Designing a minibinder against ferrous iron transport protein A

The binder covers an exposed strand edge, the sheet beside it and a neighbouring helical patch on ferrous iron transport protein A from a Bacillota bacterium. All structures and binding effects here are computed rather than measured, so they may be mistaken.

Target sequence: MPLPFAPIGKQLRIVKIRGEEKNNKHLAALGLVPGESILLMSEQNGAVVINVKESRLGLDRAVSMGIEVVVIA

Starting binder, 93 residues: DLIERIKNAARLAVRLVLGDDNVEIRMKLTEKGIRAYVFKDDGDDEPDYIVDADVSDEEEVEEGDFPFKIKDKNGKELEEIEILSPDSAYPLQ

Backbone model:
């Protein structure tokens, strides 16, 4: 499911990242790659704040909608 | 164009960190960056928040990576947040 639709406060795993290659390279440099676990901290109108590798990162709607995740059960 | 992106990214930072979505932003370009003065509905004479960003690095700005510092009206730092808002996060073709 797209990241903004995920439950807040649950551990999530990135399954797929869509978008332009340059943007995906930048996300990868920040640790956002398929297989990485993240925490969704807040969401508003598709924009999100996440925790990844103990860092807080704000993603606009365009970026967050391109990150597909699953809840880690 | 670029100024509009920075303004929108600053508004997003305020919304995500402080929860204030109905704000007016007036921007001032500085030698090494920008300063956004954030006003809530009633308080037009004094900003409620100040958002500073170092945008002297054109490569970071072009990538849409904005390291904002959110301050109160007195200039005391409240929060820092890195906003990723690439210029055309969307439909390129």
């Amino acid at each position: 499911m797209p990241l903004p639709f995920a439950p807040i406060g649950k551990q999530l795993r990135i399954v797929k990242i869509r978008g332009e290659e340059k943007n995906n390279k930048h996300l990868a440099a920040l640790g956002l790659v398929p297989g990485e676990s993240i925490l969704l901290m807040s969401e508003q109108n598709g924009a999100v704040v996440i925790n990844v590798k103990e860092s807080r990162l704000g993603l606009d709607r365009a970026v967050s909608m391109g990150i597909e995740v699953v809840v880690i059960a | 164009d670029l100024i509009e992106r920075i303004k929108n990214a600053a508004r997003l930072a305020v919304r995500l960190v402080l929860g204030d979505d109905n704000v007016e932003i007036r921007m001032k370009l500085t030698e090494k960056g920008i300063r956004a003065y954030v006003f809530k509905d009633d308080g037009d004479d004094e900003p409620d928040y100040i958002v500073d960003a170092d945008v002297s690095d054109e490569e970071e700005v072009e990538e849409g990576d904005f390291p904002f510092k959110i301050k109160d009206k007195n200039g005391k730092e409240l929060e820092e947040i890195e906003i990723l808002s690439p210029d055309s996060a969307y439909p390129l073709q």

The binder's fifth strand pairs with the target backbone from R56 to D60, while its first helix rests on target Q44, A47, V48 and V49. Each step edits the baseline, meaning the best design so far. Edited positions always belong to the binder.

Step 1 changes D to Y at position 21 and E to L at position 79. The loop aspartate hydrogen-bonds to target Q44, and the strand glutamate forms a salt bridge with target R56. The variant is predicted to bind worse and is dropped. It has no reliable placement on the target; losing both polar contacts may matter, but neither edit can be singled out.

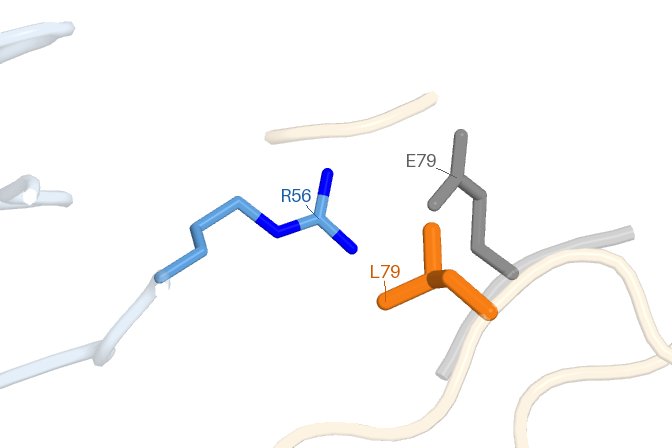
E to L at position 79 near target R56, overlaid on the earlier pose, with the old side chain gray, the new one orange and target residues blue. Each close-up shows one of several predicted models, with close polar atoms joined by dashes; the description keeps to bonds found in a majority of the models.

Step 2 pairs L to Y at position 12 with E to W at position 82. The first-helix leucine touches target A47 and D60; the glutamate touches target L57 and pairs with the G58 backbone. Predicted binding is worse, so the baseline stays. The docking is uncertain, though the large rings could crowd the interface.

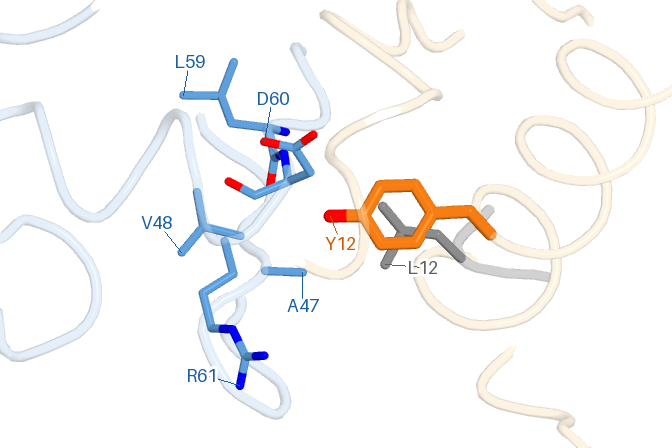
L to Y at position 12, with target A47, V48, L59, D60 and R61.

Step 3 makes D to I at position 65 and L to I at position 84. The aspartate, on the fourth strand, hydrogen-bonds to target H26, and the leucine lies among target H26, L27, L30, L57 and L59. This design is predicted to bind better and becomes the baseline. Binder I65 rests against target H26, while I84 touches target L30 and L59 and retains the backbone pairing. Binder D21 loses its bond to target Q44. Isoleucine's preference for strands may help at either site.

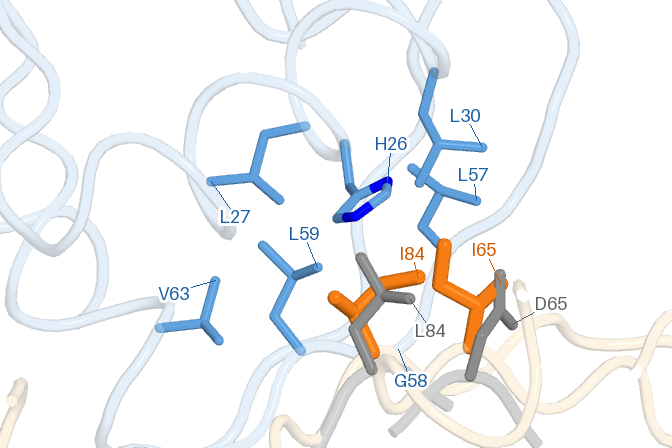
L to I at position 84 and D to I at position 65, with target H26, L30 and L59.

Step 4 tries E to S at position 79, the salt-bridge partner of target R56. Predicted binding hardly moves, and the glutamate stays. Serine hydrogen-bonds to the same arginine, suggesting that the charge is dispensable.

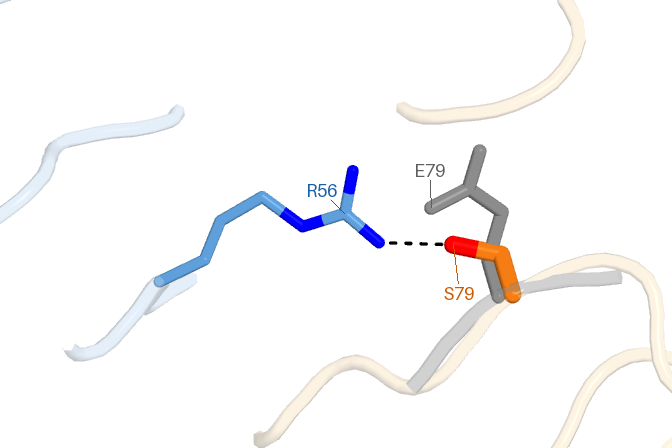
E to S at position 79, beside target R56.

Step 5 combines E to P at position 63 and I to L at position 81. The second-helix glutamate hydrogen-bonds to target H26, and the strand isoleucine touches target L57 and G58. The pair is predicted to bind far worse and is discarded. No dependable complex emerges. Proline may disturb the helix, or leucine may suit the strand less well.

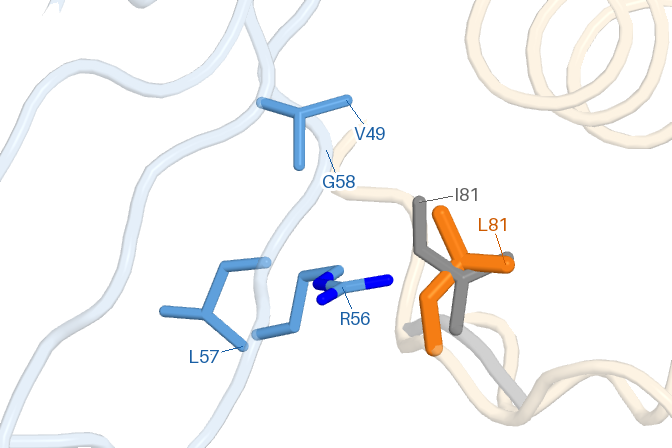
I to L at position 81, with target V49, R56, L57 and G58.

Step 6 changes E to F at position 63, again replacing the glutamate bonded to target H26. The result is predicted to bind far better and is carried forward. The ring lies against target N23, H26 and L27, while binder I65 shifts from target H26 to L30. A broad nonpolar face probably covers this target helix better than a carboxylate does.

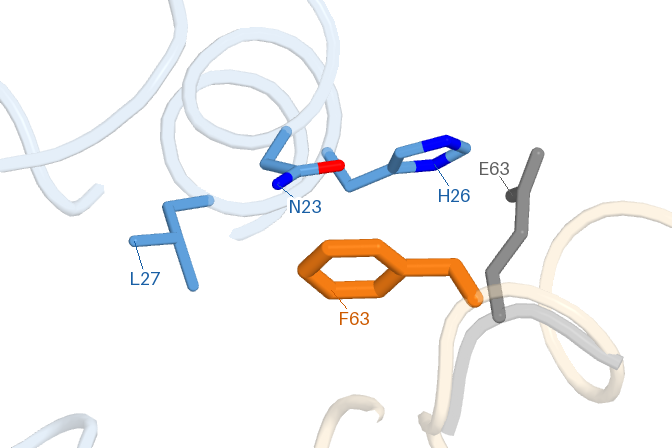
E to F at position 63, with target N23, H26 and L27.

Step 7 brings F to S at position 63, removing that ring, and Y to S at position 90, where a loop tyrosine touches target N23, L27 and V63. Binding is predicted to be worse, and both rings are retained. Binder S63 hydrogen-bonds to target H26, but S90 makes no lasting contact. Reduced coverage is a likely cause, with each edit's share unknown.

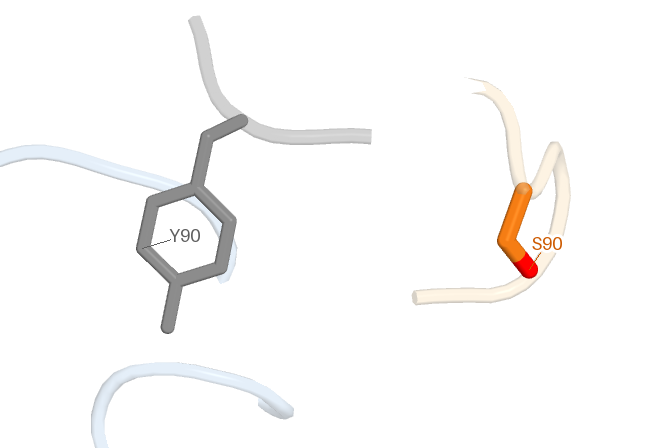
Y to S at position 90, with the old binder overlaid on the new pose and no target residue near enough to draw.

Step 8 is P to L at position 86, a loop residue touching target V63. The variant is predicted to bind worse and is set aside. Leucine also reaches target N23, and its backbone bonds to target D60, but binder Y90 loses target V63. Proline's rigidity may be worth more than the added contacts.

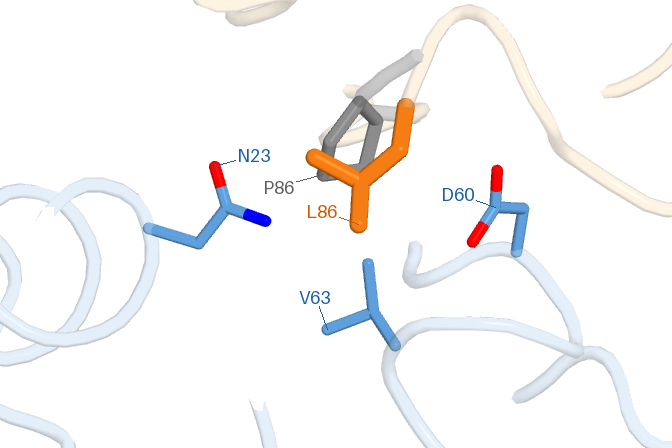
P to L at position 86, with target N23, D60 and V63.

Step 9 makes E to N at position 60, where the second helix hydrogen-bonds to target H26. The prediction is essentially unchanged, as is the baseline. Asparagine only grazes the histidine, so that bond seems to contribute little.

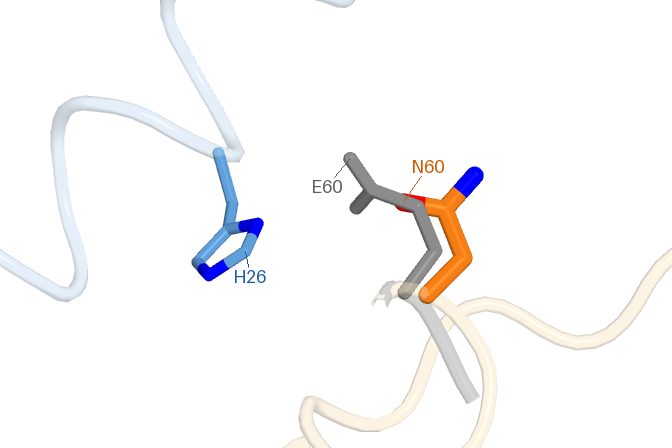
E to N at position 60, beside target H26.

Step 10 returns to the proline against target V63, with P to Y at position 86. Predicted binding is worse, so proline remains. Tyrosine touches target N23 and V63, but binder I65 loses target L30 and binder Y90 loses target V63. As with leucine, a bulkier, less constrained residue may unsettle nearby packing.

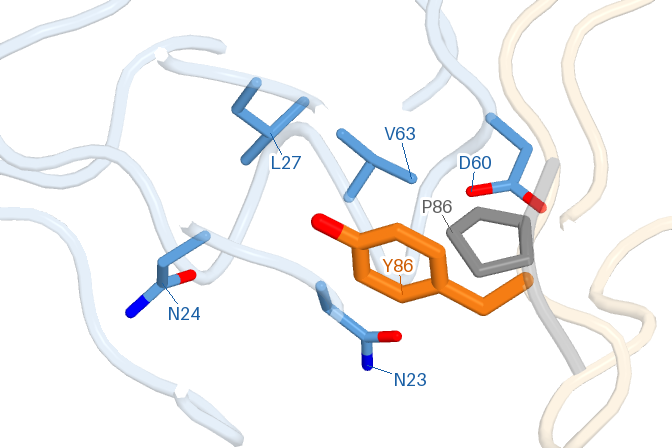
P to Y at position 86, with target N23, L27, D60 and V63.

Step 11 joins V to L at position 17 with E to P at position 58, helical sites without a persistent target contact. The design is predicted to bind about as well, and neither edit is kept. Leucine just brushes target R56 and proline stays clear of the interface, which probably explains the indifference.

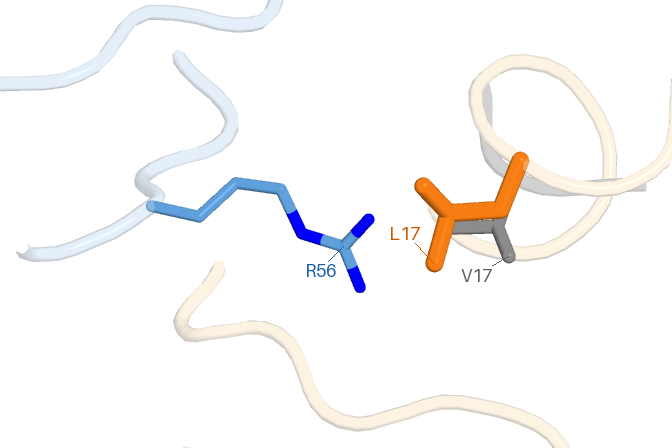
V to L at position 17, near target R56.

Step 12 changes S to W at position 85, just past the pairing strand, where serine hydrogen-bonds to target D60. Predicted binding is far worse, and the edit is dropped. Tryptophan still touches the aspartate, but the bond is gone. A small hydroxyl likely suits this charged spot better than a bulky ring.

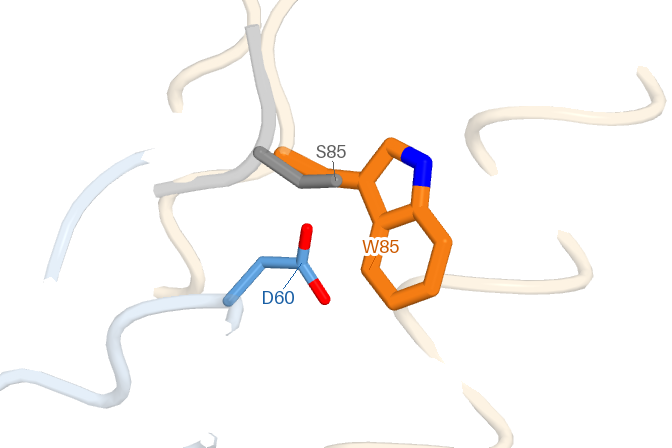
S to W at position 85, beside target D60.

Step 13 makes L to R at position 16 and Q to W at position 93. The leucine sits on target A47, V48 and V49; the terminal glutamine has no regular partner. This variant is predicted to bind far worse and is discarded. Its position on the target is unresolved. Placing a charge on a nonpolar patch is a plausible cause, although that edit is not tested alone.

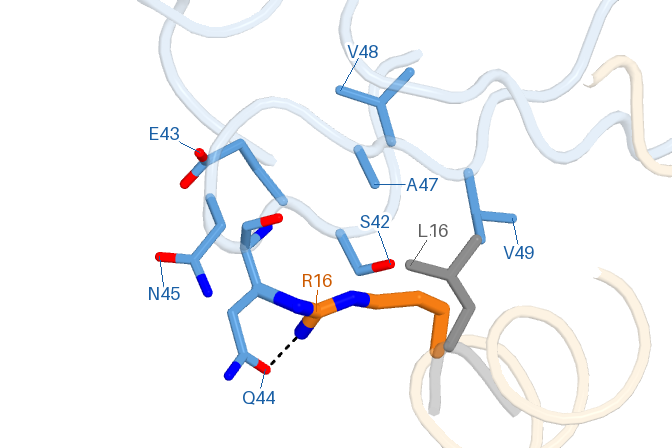
L to R at position 16, with target Q44, A47, V48 and V49.

Step 14 combines E to V at position 79, the salt bridge to target R56, with E to T at position 82, whose backbone pairs with target G58. The design is predicted to bind better, and both edits join the baseline. Valine leans on target R56, while threonine adds backbone pairing with that arginine and touches target L57. Binder I81 gains contact with target V49 and R56. Together, these beta-branched side chains, which fork next to the backbone, may steady the strand.

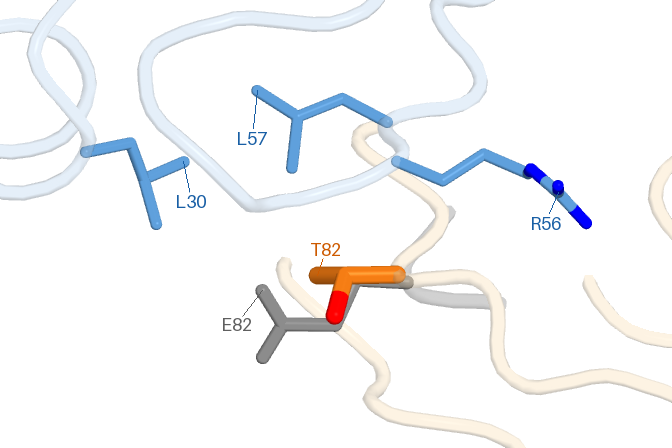
E to T at position 82, with target L30, R56 and L57.

Step 15 tries L to I at position 12, where the first helix touches target D60. Binding is predicted to be worse, so leucine stays. Isoleucine holds no consistent contact, perhaps because its earlier branching reduces its reach and suits a helix less well.

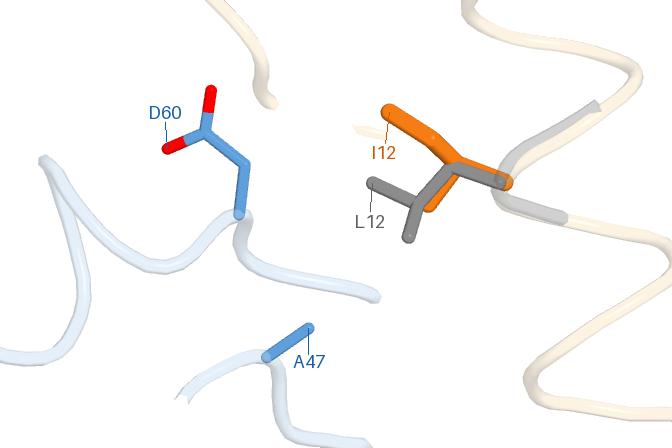
L to I at position 12, with target A47 and D60.

Step 16 changes P to D at position 86, the loop contact with target V63. The variant is predicted to bind worse and is not kept. Aspartate's backbone bonds to target D60, but the valine contact disappears, as does binder E60's bond to target H26. This again suggests a role for proline's compact, rigid ring.

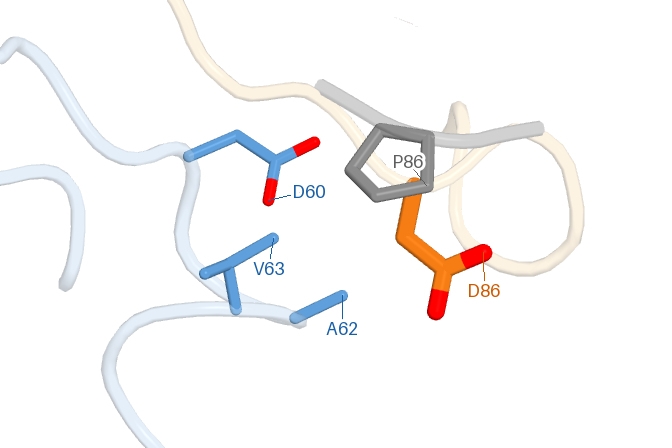
P to D at position 86, with target D60, A62 and V63.

The best design is the baseline from step 14, predicted to bind far better than the start. It carries E to F at position 63, D to I at 65, E to V at 79, E to T at 82 and L to I at 84.

Final binder: DLIERIKNAARLAVRLVLGDDNVEIRMKLTEKGIRAYVFKDDGDDEPDYIVDADVSDEEEVEFGIFPFKIKDKNGKELVEITIISPDSAYPLQ

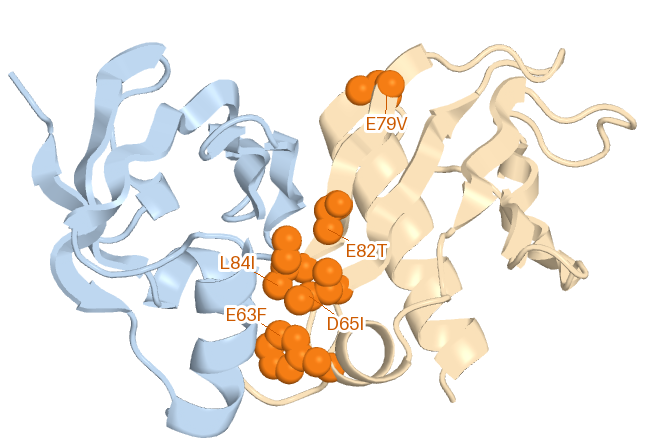
The final complex, with the target pale blue, the binder pale orange and side chains that differ from the start as orange spheres.

The predictions favor a binder strand paired with the target backbone from R56 to D60 and rich in beta-branched residues: V79, I81, T82, I83 and I84, with I65 on another strand. The gains on these strands come from paired edits, so individual credit is uncertain. The clearest single gain is an aromatic ring at binder position 63, facing the target helix around H26.

Elsewhere on the binder, the predictions favor leucine at 12, a small hydrogen-bonding serine at 85 for target D60, proline at 86 against target V63, and probably a nonpolar residue at 16 over target A47 and V49. They argue against isoleucine at 12, tryptophan at 85 and replacing the proline at 86, and, less certainly, against a charge at 16 or proline at 63.